# Substitutions in a minibinder against a bacterial type I secretion domain protein

The target is a bacterial type I secretion C-terminal target domain-containing protein.

Target sequence: MGDAGADTFTWLKGDTEAGKVAKDYIVDFSKSEGDKLDLSDLLDSDGSKSESSLKSLLSVFQDSEGVHLQVKESSAAPVTQEIVLMNHTFDSLTGGSGTTANQVIDFMLQNNMLDINK

Starting binder: MLKMKYVRIMKKLAYIVGAGNPEAQREFKVIIDKAEAATDKEIMKPVKEFEKVMDKYTGYNVKIKVKNN

Predicted starting complex, target first:
């Protein structure tokens, strides 16, 4: 039996420190419980960017820690935020529907697991 | 139990980050022992200490986040 309740995890523009990448480990992220990552303030604070340009700011990979999302705040910026969905794989996040980074990103957007634009 | 969620994650991260580094392993173990002795209400102190040791050995600004319940 898992934890109850849908959670939204939100990142705000201006929360990062110069010279350090923030790395947030999310312990119990669950699609079935309605959990969501909200990057819209971080990526699209003025609401002016297209979805395709915002998707280009994300990199996704999986390893022994889980599924990682790396975030640039603009195309010219280095990665400043990394989010690790612990104990997940591409398979567990997408129910077997996604095997590439782009497929995982698209799945999360389509299933209300990820917000990137305002 | 909230503390057991944190202890489990701390042990996993300590294993990954501390691989091949006995000094890191020792520092993580001190904090994990404190976390195992803590109550759910006391757990956040060793969690914040763990995040700082993670910062030291990874170079990131690390946060561990659990769901709001």
């Amino acid at each position: 039996m898992g934890d109850a309740g849908a959670d939204t995890f939100t990142w705000l523009k201006g929360d990062t420190e110069a010279g350090k990448v923030a790395k947030d480990y999310i312990v119990d992220f669950s699609k079935s419980e309605g959990d969501k990552l909200d990057l819209s303030d971080l990526l699209d604070s003025d609401g002016s960017k297209s979805e395709s340009s915002l998707k280009s700011l994300l990199s996704v990979f999986q390893d022994s820690e889980g599924v990682h999302l790396q975030v640039k705040e603009s195309s010219a910026a280095p990665v400043t935020q990394e989010i690790v969905l612990m104990n997940h794989t591409f398979d567990s996040l997408t129910g077997g529907s996604g095997t590439t980074a782009n497929q995982v990103i698209d799945f999360m957007l389509q299933n209300n697991m990820l917000d990137i634009n305002k | 139990m909230l503390k057991m969620k944190y202890v489990r994650i701390m042990k996993k991260l300590a294993y990954i980050v501390g691989a091949g580094n006995p000094e890191a392993q020792r520092e993580f173990k001190v904090i994990i022992d404190k976390a195992e002795a803590a109550t759910d209400k006391e757990i956040m102190k060793p969690v914040k200490e763990f995040e700082k040791v993670m910062d030291k050995y990874t170079g990131y600004n690390v946060k561990i986040k659990v769901k709001n319940n």

Every structure and outcome here is a computed prediction, and none comes from measurement.

## Round 1: N61S

Asn61, in the binder's strand, rests against target Lys20 and forms backbone hydrogen bonds with Val21 and Lys23. What does a smaller serine do?

Result: Predicted binding is unchanged, and the starting design remains the incumbent. Serine keeps the same contacts.

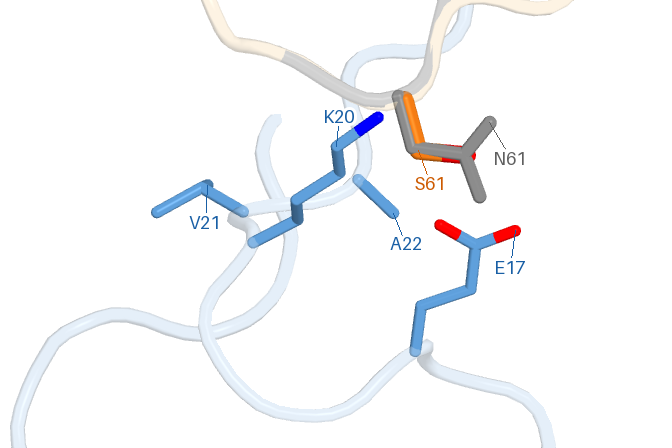
N61S, with the old side chain gray, the new one orange, and target Glu17, Lys20, Val21 and Ala22 blue. Here and below, any dashes link polar atoms that lie close in one sampled model; the discussion ignores those that don't recur across predictions.

## Round 2: N61Y

What if the same asparagine, beside target Lys20, becomes a bulky tyrosine?

Result: The variant ranks about level with the incumbent, which stays. Tyrosine also reaches target Glu17 and Ala22, without evident benefit.

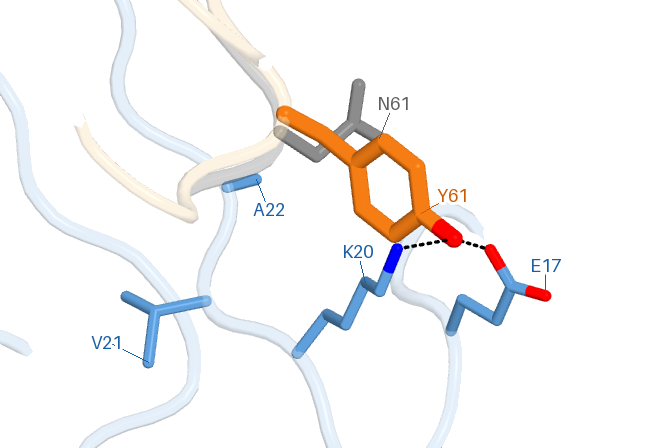
N61Y beside target Glu17, Lys20, Val21 and Ala22.

## Round 3: K65I

Further along the strand, binder Lys65 touches target Ile26, forms a salt bridge with Asp24, and pairs its backbone with Tyr25 and Val27. How does an uncharged isoleucine compare?

Result: Predicted binding is improved, and K65I joins the incumbent. The salt bridge goes, but isoleucine keeps the backbone bonds and lies against target Phe9, Asp24 and Ile26. Covering this partly hydrophobic patch probably outweighs the charge pair, and beta-branched residues also suit strands.

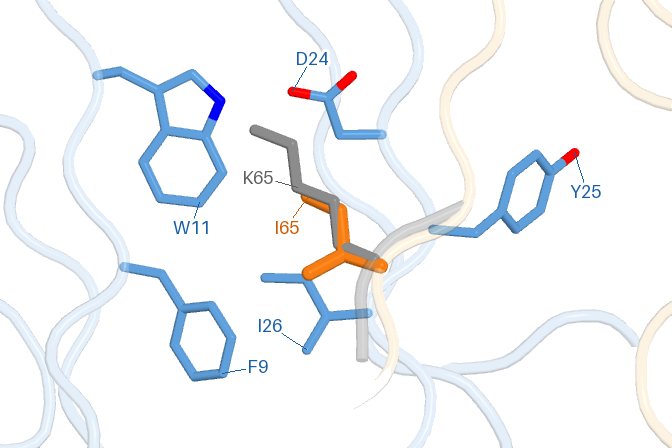
K65I among target Phe9, Trp11, Asp24, Tyr25 and Ile26.

## Round 4: N69S

The binder's C-terminal Asn69 only grazes target Ala4. Does serine make a difference?

Result: The substitution is predicted to be harmless and is not kept. Serine brushes target Asp3, while binder Lys67 gains a backbone hydrogen bond to target Asp28.

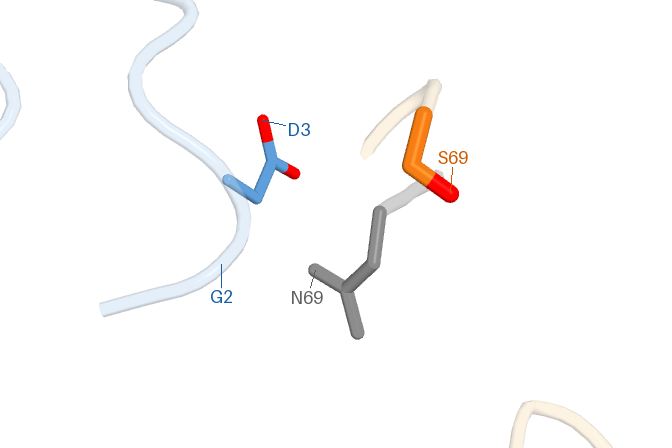
N69S near target Gly2 and Asp3.

## Round 5: K45E

Lys45, in the binder's third helix, has no lasting contact with the target. What does reversing its charge do?

Result: Predicted binding is unchanged, so lysine stays. Glutamate does not engage the target either, which likely explains the indifference.

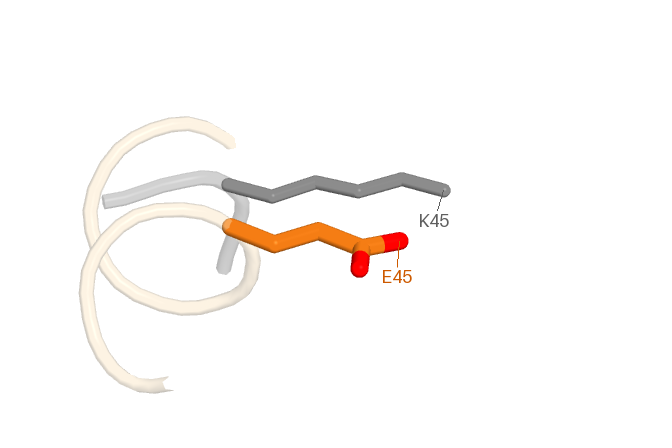
K45E, with no target residue close enough to draw.

## Round 6: N61L

How does hydrophobic leucine fare in place of binder Asn61, against target Lys20?

Result: It ranks about the same, and the incumbent stands. Leucine adds contact with target Glu17 and preserves the backbone bonds.

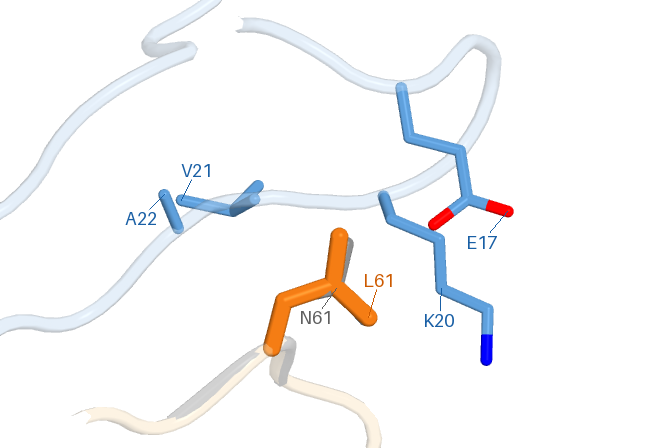
N61L beside target Glu17, Lys20, Val21 and Ala22.

## Round 7: V62Q

Val62, in the binder's strand, sits against target Tyr25. What happens with a longer, polar glutamine?

Result: The variant is a poorer predicted binder and is dropped. Glutamine touches target Lys23 and Tyr25, but binder Met54 loses its own contact with that tyrosine. The amide may disturb a hydrophobic cluster around the ring.

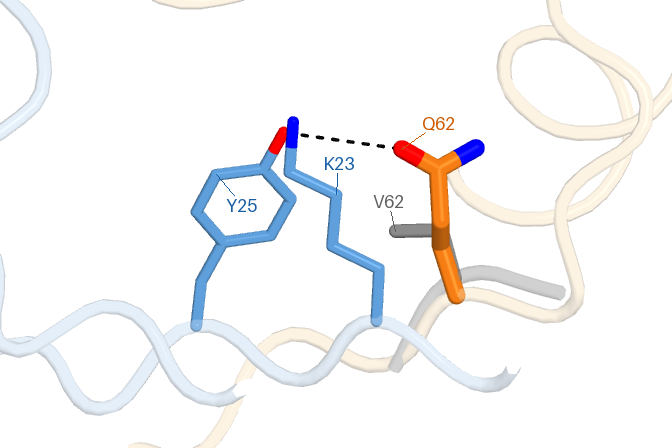
V62Q with target Lys23 and Tyr25.

## Round 8: I64R

Ile64, also in the binder's strand, makes only glancing contact with target Tyr25 and Val27. What does arginine do here?

Result: Predicted binding is greatly reduced, and isoleucine stays. The binder can no longer be placed reliably on the target, so no new contacts can be read. One possibility is that a long, charged side chain disrupts nonpolar packing that positions the strand.

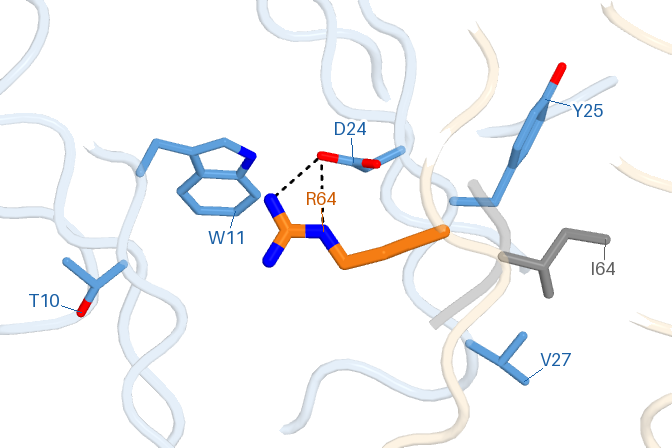
I64R with target Thr10, Trp11, Asp24, Tyr25 and Val27.

## Round 9: N61K

Binder Asn61 leans on target Lys20. What if it becomes a lysine too?

Result: The substitution is computed to be neutral and is set aside. Contact with target Lys20 disappears while the backbone bonds persist, suggesting that they matter more than the side chain.

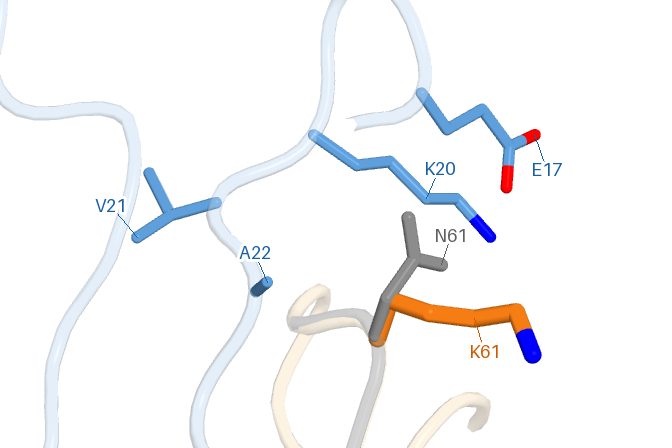
N61K beside target Glu17, Lys20, Val21 and Ala22.

## Round 10: N69T

How does threonine compare with binder Asn69, which skims target Ala4?

Result: Predicted binding is unchanged, as is the incumbent. Threonine holds no stable target contact, so this terminal residue probably contributes little.

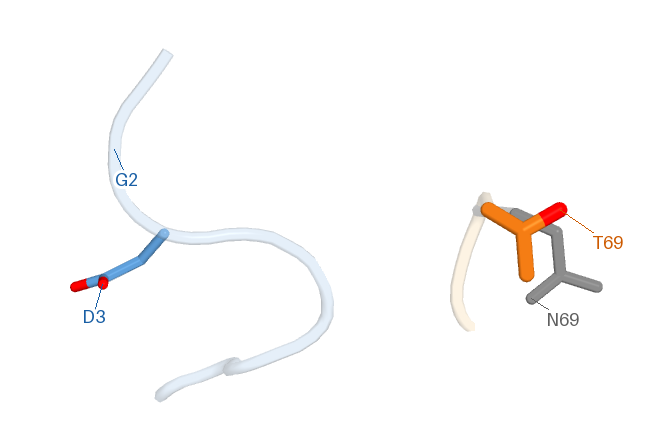
N69T near target Gly2 and Asp3.

## Round 11: M54N

Met54 reaches from the binder's third helix to target Tyr25. What follows from changing it to asparagine?

Result: The substitution is predicted to be harmful, and methionine stays. Asparagine loses the contact, likely being too short and polar to cover the aromatic ring.

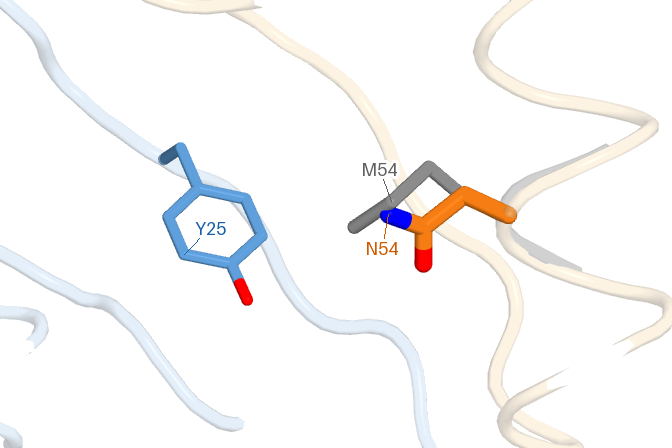
M54N with target Tyr25.

## Round 12: K63M

Binder Lys63 touches target Asp24 and pairs its backbone with Lys23 and Tyr25. Does uncharged methionine change matters?

Result: The variant ranks alongside the incumbent and is not adopted. The Asp24 contact goes, but the backbone bonds survive and seem to be this position's main contribution.

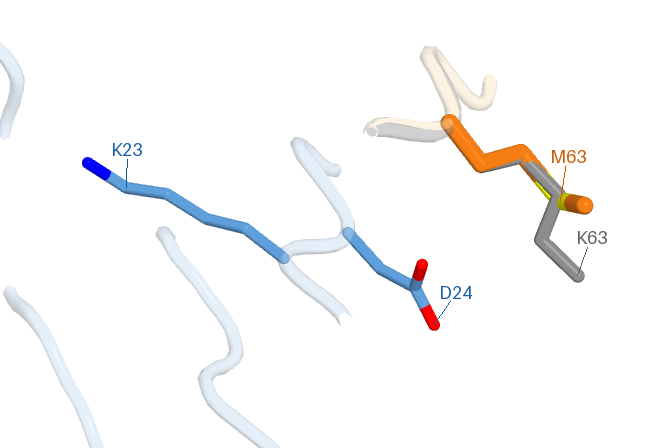
K63M beside target Lys23 and Asp24.

## Round 13: I9A

Ile9, in the binder's first helix, lies against target Val27 and Met86. What does trimming it to alanine do?

Result: The variant ranks higher and becomes the incumbent, now I9A+K65I. Alanine retains both contacts. Binder Leu13 newly reaches target Glu65, binder Ile16 reaches target Ser64, and binder Lys67 gains a backbone hydrogen bond to target Asp28. The smaller side chain may let the helix settle more snugly.

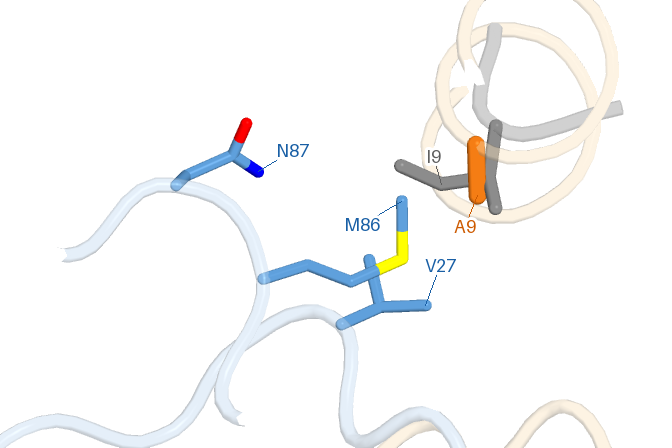
I9A facing target Val27, Met86 and Asn87.

## Round 14: V66A

Val66, just past the binder's strand, also rests on target Val27. What does alanine do here?

Result: It is predicted to be harmless but is not carried forward. Alanine only grazes target Val27 and Asp28. Binder Ile65 loses contact with target Ile26 while binder Lys5 gains packing against target Asp28, shifts that may offset each other.

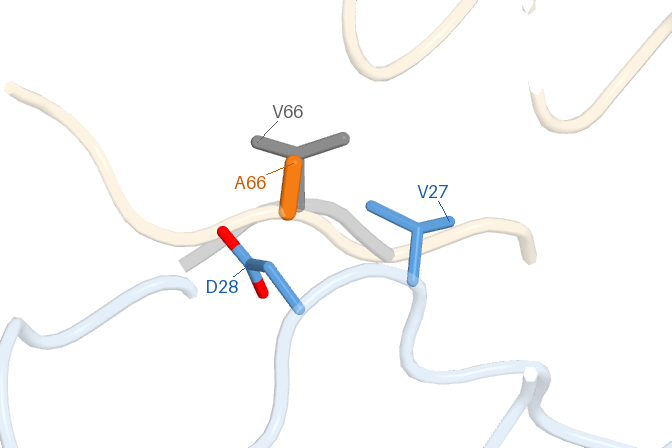
V66A near target Val27 and Asp28.

## Round 15: N61F

What if phenylalanine takes the place of binder Asn61 against target Lys20?

Result: Predicted binding is unchanged, and asparagine stays. The contacts are the same, again consistent with a position that works through its backbone.

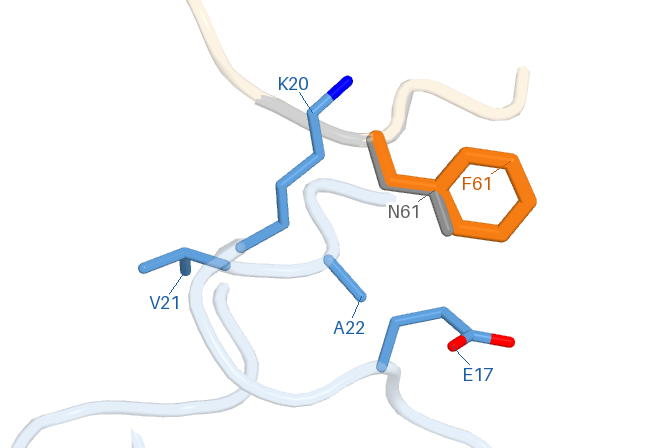
N61F beside target Glu17, Lys20, Val21 and Ala22.

## Round 16: D55F

Asp55, in the binder's third helix, scarcely meets target Lys20. How does phenylalanine compare?

Result: The variant ranks about the same, leaving the incumbent in place. The ring settles against target Lys20, and binder Lys12 picks up target Glu65. The contacts do not explain why this brings no gain.

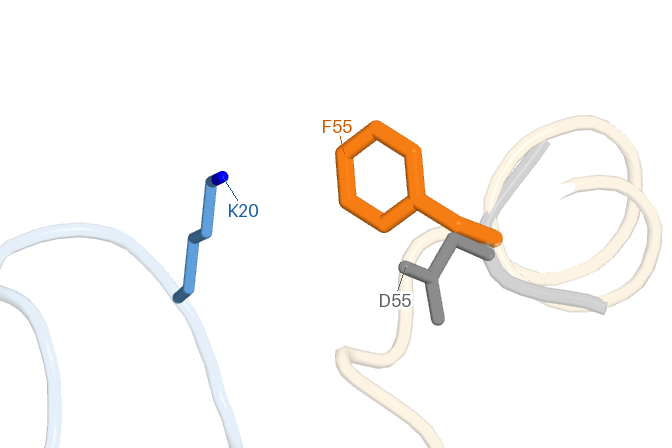
D55F with target Lys20.

## The overall best: I9A+K65I

The best design carries I9A+K65I and is a far better predicted binder than the start, with a confidently modelled interface.

Final binder: MLKMKYVRAMKKLAYIVGAGNPEAQREFKVIIDKAEAATDKEIMKPVKEFEKVMDKYTGYNVKIIVKNN

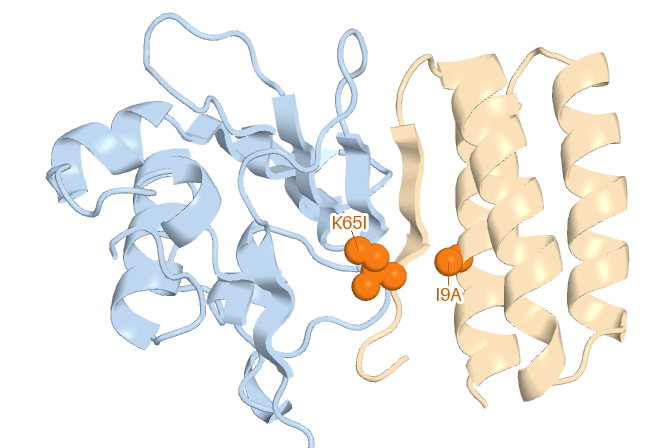
The final complex, with the target pale blue, the binder pale orange, and the I9A and K65I side chains as orange spheres.

## What this target wants

The predictions favor a binder strand whose positions 61, 63 and 65 pair, backbone to backbone, with target Val21, Lys23, Tyr25 and Val27. Position 61 accepts every side chain tried, and 63 takes lysine or methionine. At 65, isoleucine against target Phe9 and Ile26 is preferred to a salt-bridging lysine.

Target Tyr25 appears to want nonpolar neighbors, supplied by binder Met54 and Val62. The predictions disfavor the polar replacements tried there and, above all, arginine at binder position 64, even though Ile64 hardly meets the target.

In the binder's first helix, small alanine is favored over isoleucine at position 9, facing target Val27 and Met86. Binder Lys5 forms a modelled salt bridge with target Asp28, as does binder Lys67 with target Glu33 and Asp35, though neither lysine is varied. Substitutions at binder positions 45, 55, 66 and 69 leave predicted binding unchanged, and extra contact around target Lys20 brings no predicted reward.